# Nanobody variants against a RelE/ParE family toxin

The target is a RelE/ParE family toxin of a type II toxin-antitoxin system from Flavobacteriaceae.

Target sequence: MLTIKNYELTNEADADLDAIFDYTEKKHNQDQAILYLSNIEDLFFKLCKQPNLGRLRNDIKENLYSFPIQKHLVFYTIDINKLIIIRVLHGSRDMPKHLKPK

Starting nanobody, numbered sequentially along the chain: EVQLVESGGGVVQPGGSLRLSCAASGFDSSDYSQYWYRQAAGIERELIASITAGGRALYVDSVKGRFTISRDNSENTMYLQMNSLRAEDTGLYYCTAKDADDVPDEDSEDDFYWGQGTLVTVSS

The predicted pose of the binder on its target:
């Protein structure tokens, strides 16, 4: 149901966000981690309103989109009436092997 | 013009409660993420809680379970309910706001609007 959440996270994307929080907290502090995560969540909200803002990444997977935020890339697909967040990866990990099943 | 006004600070004993308010004008709360910061004397200002434009709340560990952000859209007002207050919660509390539709392509502190702060003192 779209009205409760306008987007869904895969298990992998949820784990990516947890890792980003933990890394940012350890590297800097918890308030920077909260700010970083808040910005990422606001981006998910914006992408729900304008799903075609991302770059089409058929070089990685058919119908995959990416959009940059700070030092990360958000990878997502557009399903019927919802946005699916596939991964949130550090920009240095923008390689096809990181986004394909092993 | 975006303006933020905090209120509700005061003096309270340890274990007590306070509710802070952040009255906003010049924006619709659904377009902004909002934050609470606090600053104790001699310490750097710290972010303690956020509420995203979509309504998701995030907290630092030191306040999680004791503080609750909420929002009243009809009054364009954000609240911070502070329970089980401790001496270390003493400080000047600021509310802030950032346009959620700004997609950050670089960090800029110029994107935040700040209130003037409300003082909370927890003492016996």

All structures and outcomes here are computed rather than measured, with each change in binding reflecting how a structure prediction rates that variant's interface.

1. What happens with Gly54→Asp in the binder's CDR2, where glycine only grazes the target's Phe45? The variant ranks worse than the starting design, which remains the current lead. It has no reliable pose, so contacts cannot explain the result.

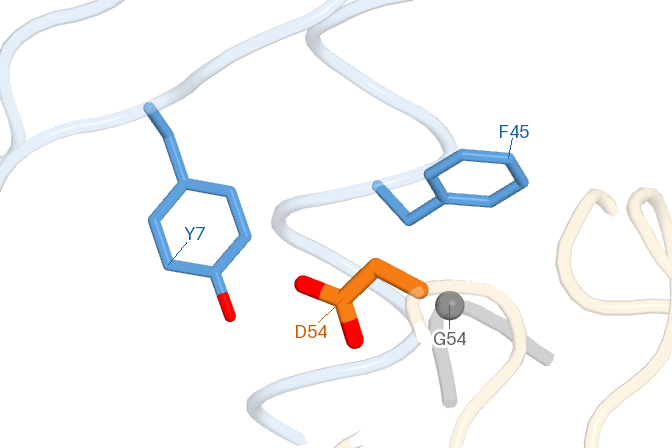
Gly54→Asp, with the old residue in gray, the new one in orange and the target's Tyr7 and Phe45 in blue. These views use one predicted model apiece and draw its polar contacts as dashes; only those that persist from model to model count as bonds in the text.

2. The binder's Thr52, also in CDR2, rests against the target's Ser38, so how does Thr52→Tyr fare? It comes out behind in the prediction. The nanobody cannot be placed with confidence, perhaps because an aromatic ring needs more room than this spot offers.

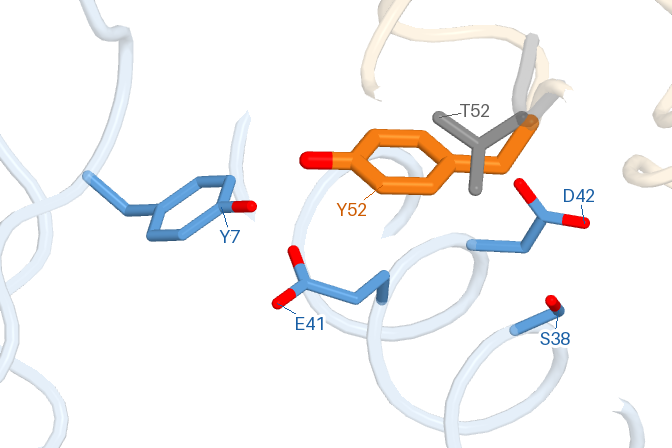
Thr52→Tyr, laid onto the earlier design's pose, with the target's Tyr7, Ser38, Glu41 and Asp42.

3. In CDR3, Asp101 forms a salt bridge with the target's Lys49 and a backbone hydrogen bond to its Lys46. What does Asp101→Leu do? It is predicted to improve binding greatly, and the variant becomes the current lead. Leucine keeps the backbone bond and lies against the target's Phe45, Lys46 and Lys49, while the binder's Ala100 also reaches Phe45. Covering the aromatic ring and the lysines' hydrocarbon stems is probably worth more than the salt bridge.

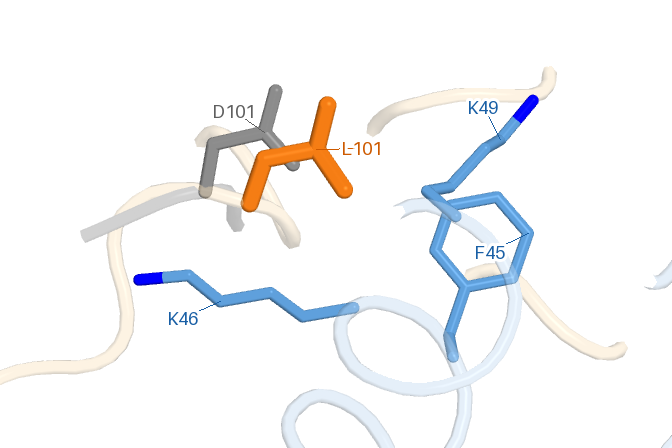
Asp101→Leu beside the target's Phe45, Lys46 and Lys49.

4. How does Gly54→Glu compare, given the glycine's faint contact with the target's Phe45? It is inferior by the score. Glutamate meets the target's Tyr7 and Phe45, but the binder's Thr52 loses its packing and Ala53 loses its backbone bond to the target's Asp42. Both acids have now fallen behind here, suggesting that negative charge is unwelcome near the target's Glu41 and Asp42.

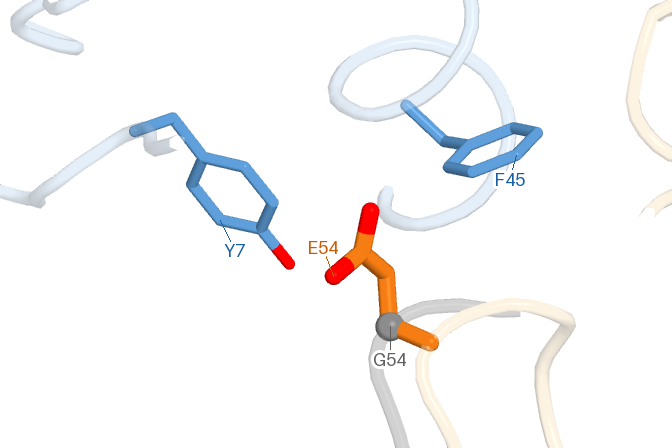
Gly54→Glu with the target's Tyr7 and Phe45.

5. Next door, Ala53 touches the target's Phe45 and hydrogen-bonds through its backbone to Asp42. What follows from Ala53→Pro? The variant ranks worse. The Phe45 contact survives, but the backbone bond goes, as do the contacts of the binder's Ser50 and Thr52 with the target's Ser38. Proline lacks an amide hydrogen, and its ring may distort how CDR2 sits.

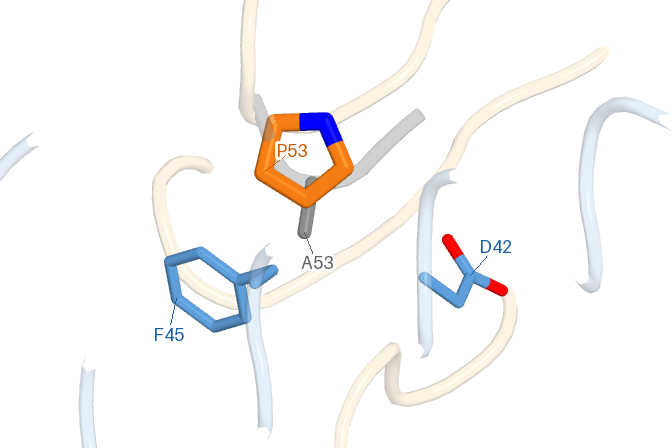
Ala53→Pro near the target's Asp42 and Phe45.

6. What about Ala100→Lys in CDR3, where alanine nestles against the target's Asp42 and Phe45? This mutation is predicted to impair binding severely. Lysine finds no stable partner, and the neighbouring Leu101 loses its packing against the target's Phe45 and Lys49. The site seems to fit a methyl group but not a long charged chain, even with an acid nearby.

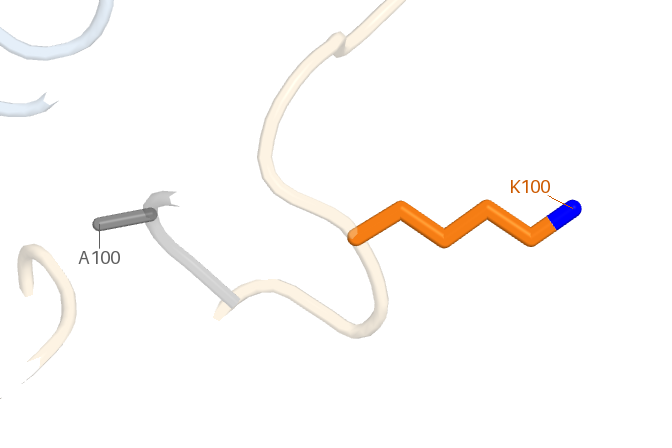
Ala100→Lys, with the old binder laid onto the new pose and no target residue close enough to draw.

7. Pro104 in CDR3 leans on the target's Asn39, so where does Pro104→Gln land? It ranks about level with the current lead and is not kept. Glutamine only brushes the target's Ile69, while other binder residues gain hydrogen bonds to Asn39, Lys46 and Gln70 of the target. These gains may simply offset the lost packing.

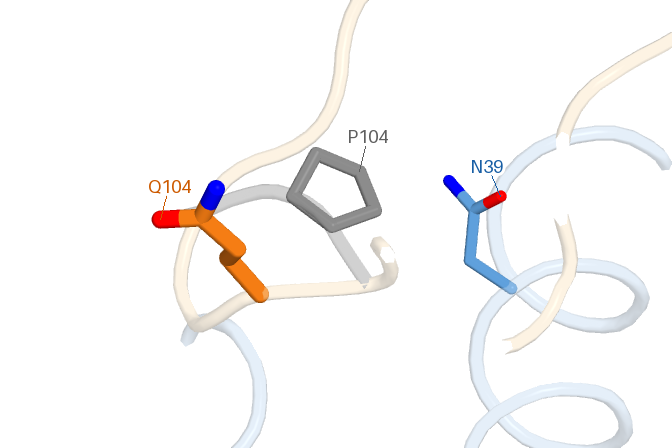
Pro104→Gln with the target's Asn39.

8. Further along CDR3, Asp107 contacts the target's Leu35 and Tyr36 and hydrogen-bonds to its Asn39 and Gln70. What is the effect of Asp107→Gln? Predicted binding hardly changes, and the current lead stands. Glutamine retains contact with Leu35, Tyr36 and Gln70 and bonds to the target's Gln32 in place of Asn39, apparently an even exchange.

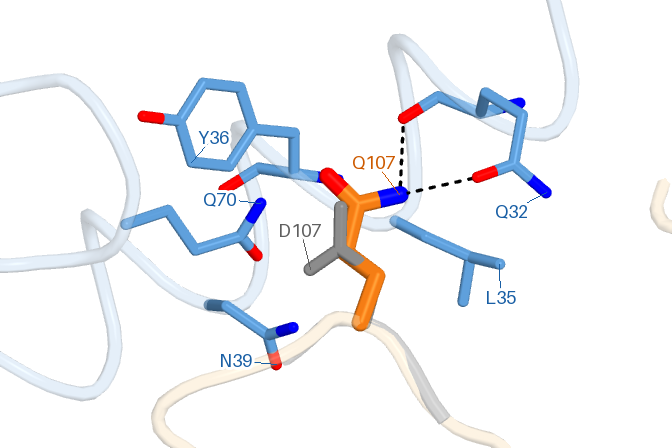
Asp107→Gln among the target's Gln32, Leu35, Tyr36, Asn39 and Gln70.

9. In CDR1, Ser33 hydrogen-bonds to the target's Asp42. How does the design respond to Ser33→Gly? It comes out far behind in the prediction. Glycine scarcely reaches Asp42, and the binder's Ala100 and Leu101 both lose their hold on the target's Phe45. The serine hydroxyl probably helps to position more of the interface than its size suggests.

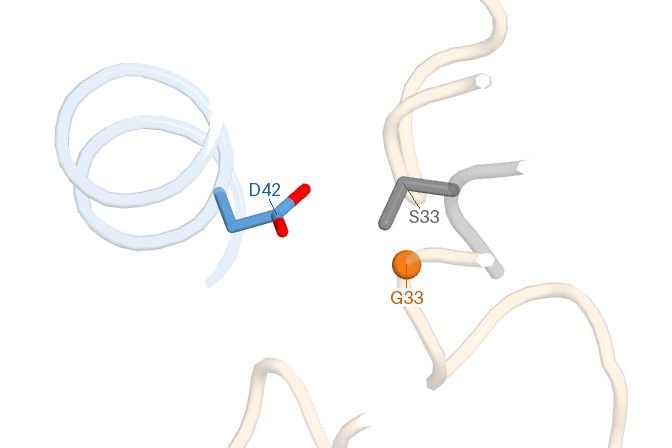
Ser33→Gly beside the target's Asp42.

10. What comes of Phe112→Leu, at a CDR3 position that only skims the target's Leu35? The variant ranks worse. Leucine makes no lasting contact, and the binder's Tyr35 no longer presses on the target's Ser38. The larger ring may support neighbouring binder residues despite touching little of the target.

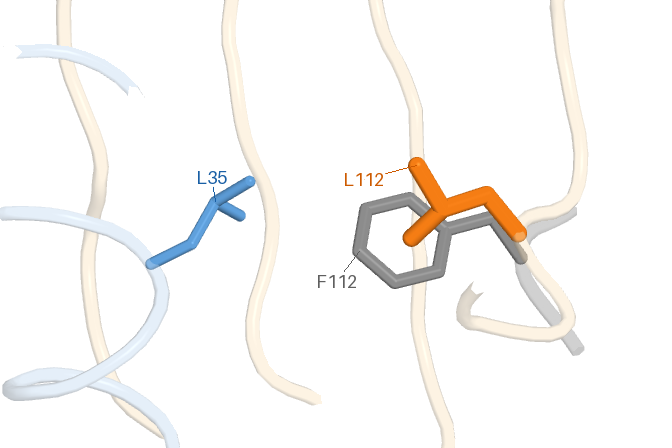
Phe112→Leu near the target's Leu35.

11. With the binder's Ser33 bonded to the target's Asp42, what does Ser33→Arg bring? The result is far inferior by the score, and no trustworthy pose emerges. Arginine could in principle pair with the acid, but it is probably too long for a space that suits serine.

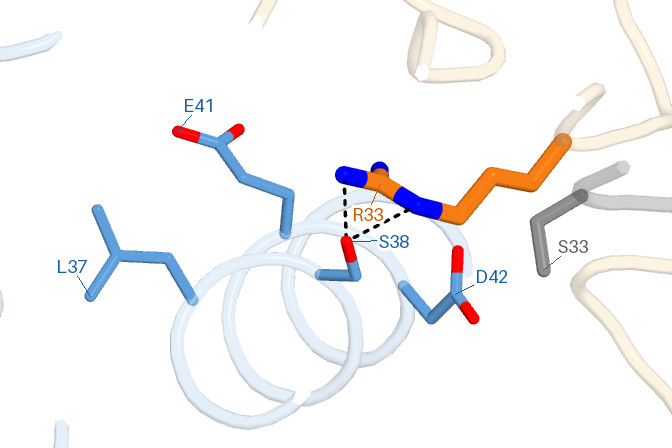
Ser33→Arg with the target's Leu37, Ser38, Glu41 and Asp42.

12. How does Pro104→Asn do in place of the proline lying against the target's Asn39? The prediction is essentially a tie, so proline stays. Asparagine hydrogen-bonds to Asn39 through its backbone. With two amides tolerated, the proline ring appears dispensable here.

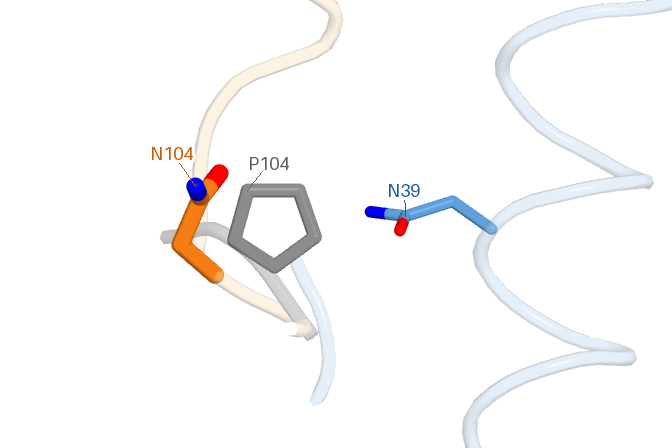
Pro104→Asn beside the target's Asn39.

13. Leu58 in CDR2 sits against the target's Ile34 and Leu37. What happens with Leu58→Arg? It comes out ahead in the prediction and is carried forward. Arginine keeps both contacts, reaches the target's Phe21 and forms a salt bridge with its Glu41, although the binder's Ser50 loses its bond to the target's Ser38. The long stem likely does leucine's job while the charged tip adds a partner.

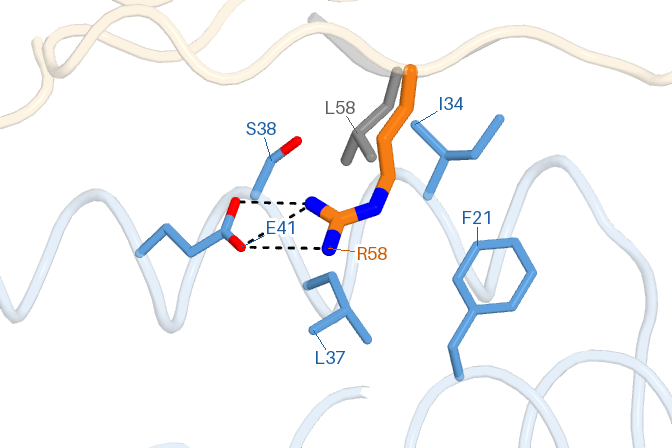
Leu58→Arg among the target's Phe21, Ile34, Leu37, Ser38 and Glu41.

14. Ser50 in CDR2 now makes only glancing contact with the target's Ile34 and Ser38, so where does Ser50→Phe rank? It ranks far worse. The prediction settles on no dependable pose, possibly because the ring crowds the target's helix. Light contact need not mean spare room.

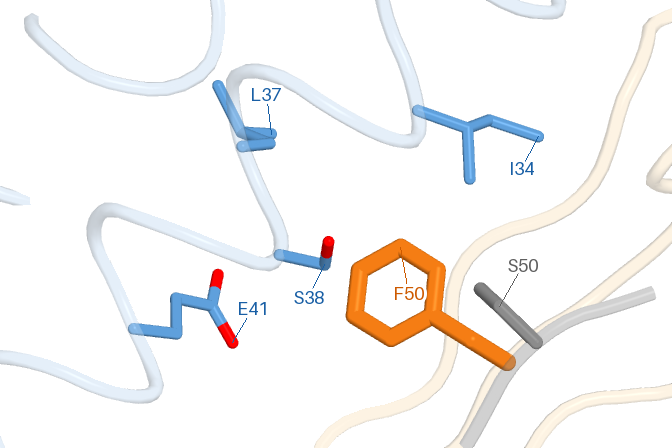
Ser50→Phe with the target's Ile34, Leu37, Ser38 and Glu41.

15. What does Ala53→Ser do where alanine meets the target's Phe45 and makes a backbone bond to its Asp42? It is predicted to impair binding sharply. Serine keeps both interactions and adds a hydrogen bond to Asp42, while the binder's Val103 loses contact with the target's Leu43. These small shifts do not explain so large a drop.

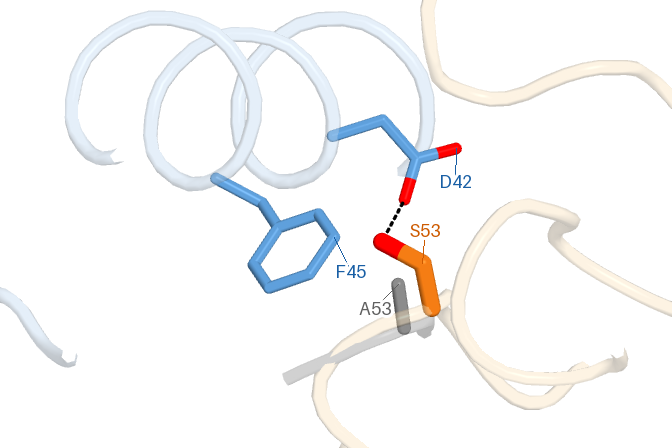
Ala53→Ser beside the target's Asp42 and Phe45.

16. The binder's Gly54 still lies at the fringe of the target's Phe45. How does Gly54→Ala fare? It ranks about the same and is not adopted. Alanine lightly touches the target's Tyr7 and Phe45, so a small neutral group seems acceptable where the acids are not.

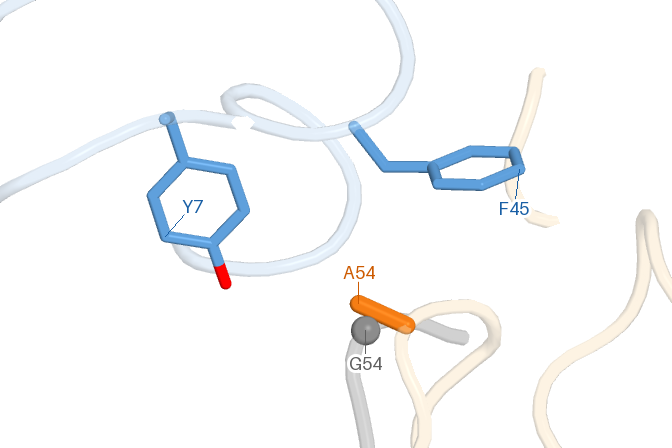
Gly54→Ala near the target's Tyr7 and Phe45.

17. In the current lead, Asp107 no longer has a consistent partner on the target. What follows from Asp107→Pro? The variant is superior by the score and takes over as the current lead. Proline settles against the target's Asn39, which also bonds to the backbone of the binder's Pro104. The binder's Arg56 gains a salt bridge with the target's Asp14, though Ala53 loses its backbone bond. Since glutamine made little difference in an earlier lead, loop stiffening is a likelier reason than removal of charge.

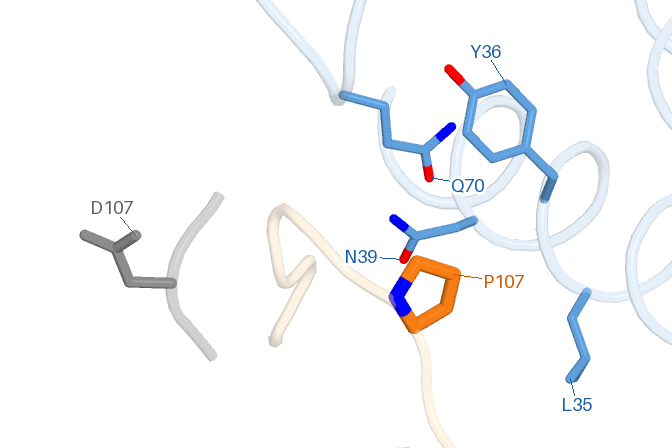
Asp107→Pro, with the old binder laid onto the new pose, and the target's Leu35, Tyr36, Asn39 and Gln70.

18. With the binder's Ala53 now resting only on the target's Phe45, what is the effect of Ala53→Arg? It comes out behind in the prediction. Arginine touches Phe45 but gains no salt bridge, and the framework's Leu47 loses contact with the target's Leu35. Taken with proline and serine, this suggests a preference for a small nonpolar residue with an ordinary backbone.

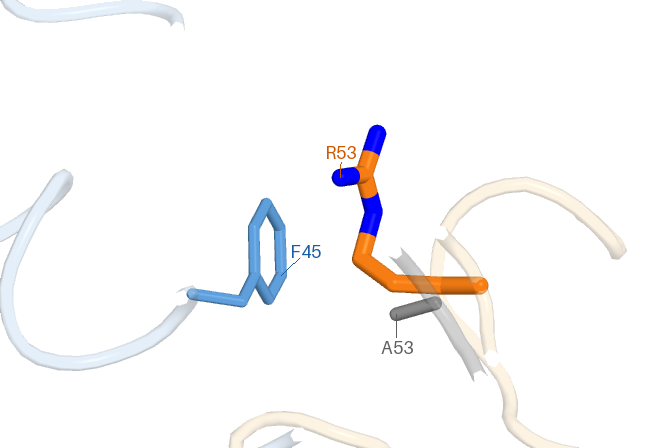
Ala53→Arg with the target's Phe45.

The best design overall comes from trial 17, carries Leu58→Arg/Asp101→Leu/Asp107→Pro and ranks far better than the start.

Its sequence: EVQLVESGGGVVQPGGSLRLSCAASGFDSSDYSQYWYRQAAGIERELIASITAGGRARYVDSVKGRFTISRDNSENTMYLQMNSLRAEDTGLYYCTAKDALDVPDEPSEDDFYWGQGTLVTVSS

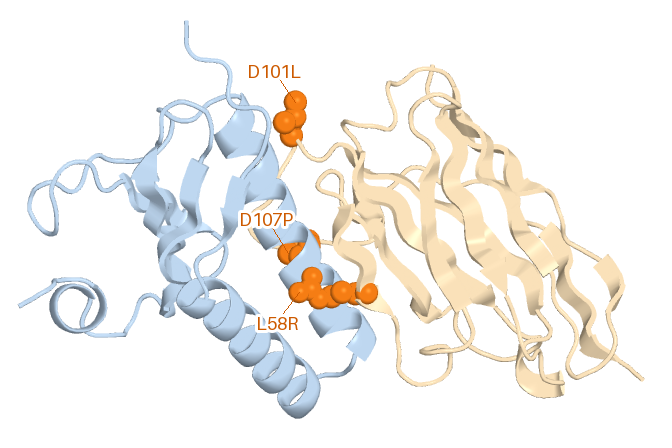
The final complex, with the target in pale blue, the binder in pale orange and the side chains that differ from the start as orange spheres.

What, then, does this target want from a binder? The predictions favor coverage of its helical face from Gln30 to Lys49. In CDR3, that means a small Ala100 and a hydrophobic Leu101 against the target's Phe45, with a rigid Pro107 against its Asn39. In CDR2, Arg58 suits the boundary between the target's hydrophobic Ile34 and Leu37 and its acidic Glu41. The target's Asp42 is best met, among the residues tried, by the short hydroxyl-bearing Ser33 of CDR1. Salt bridges from the binder's Arg56 and Lys98, packing from its Leu47 and Val103, and hydrogen bonds from its Asp61 also feature in the modelled interface, though no trial tests them.

On the binder, the predictions also favor keeping Ala53 and Phe112, and they allow some freedom at position 104. They disfavor aromatic bulk at positions 50 and 52, acids at 54, lysine at 100, and either glycine or arginine at 33.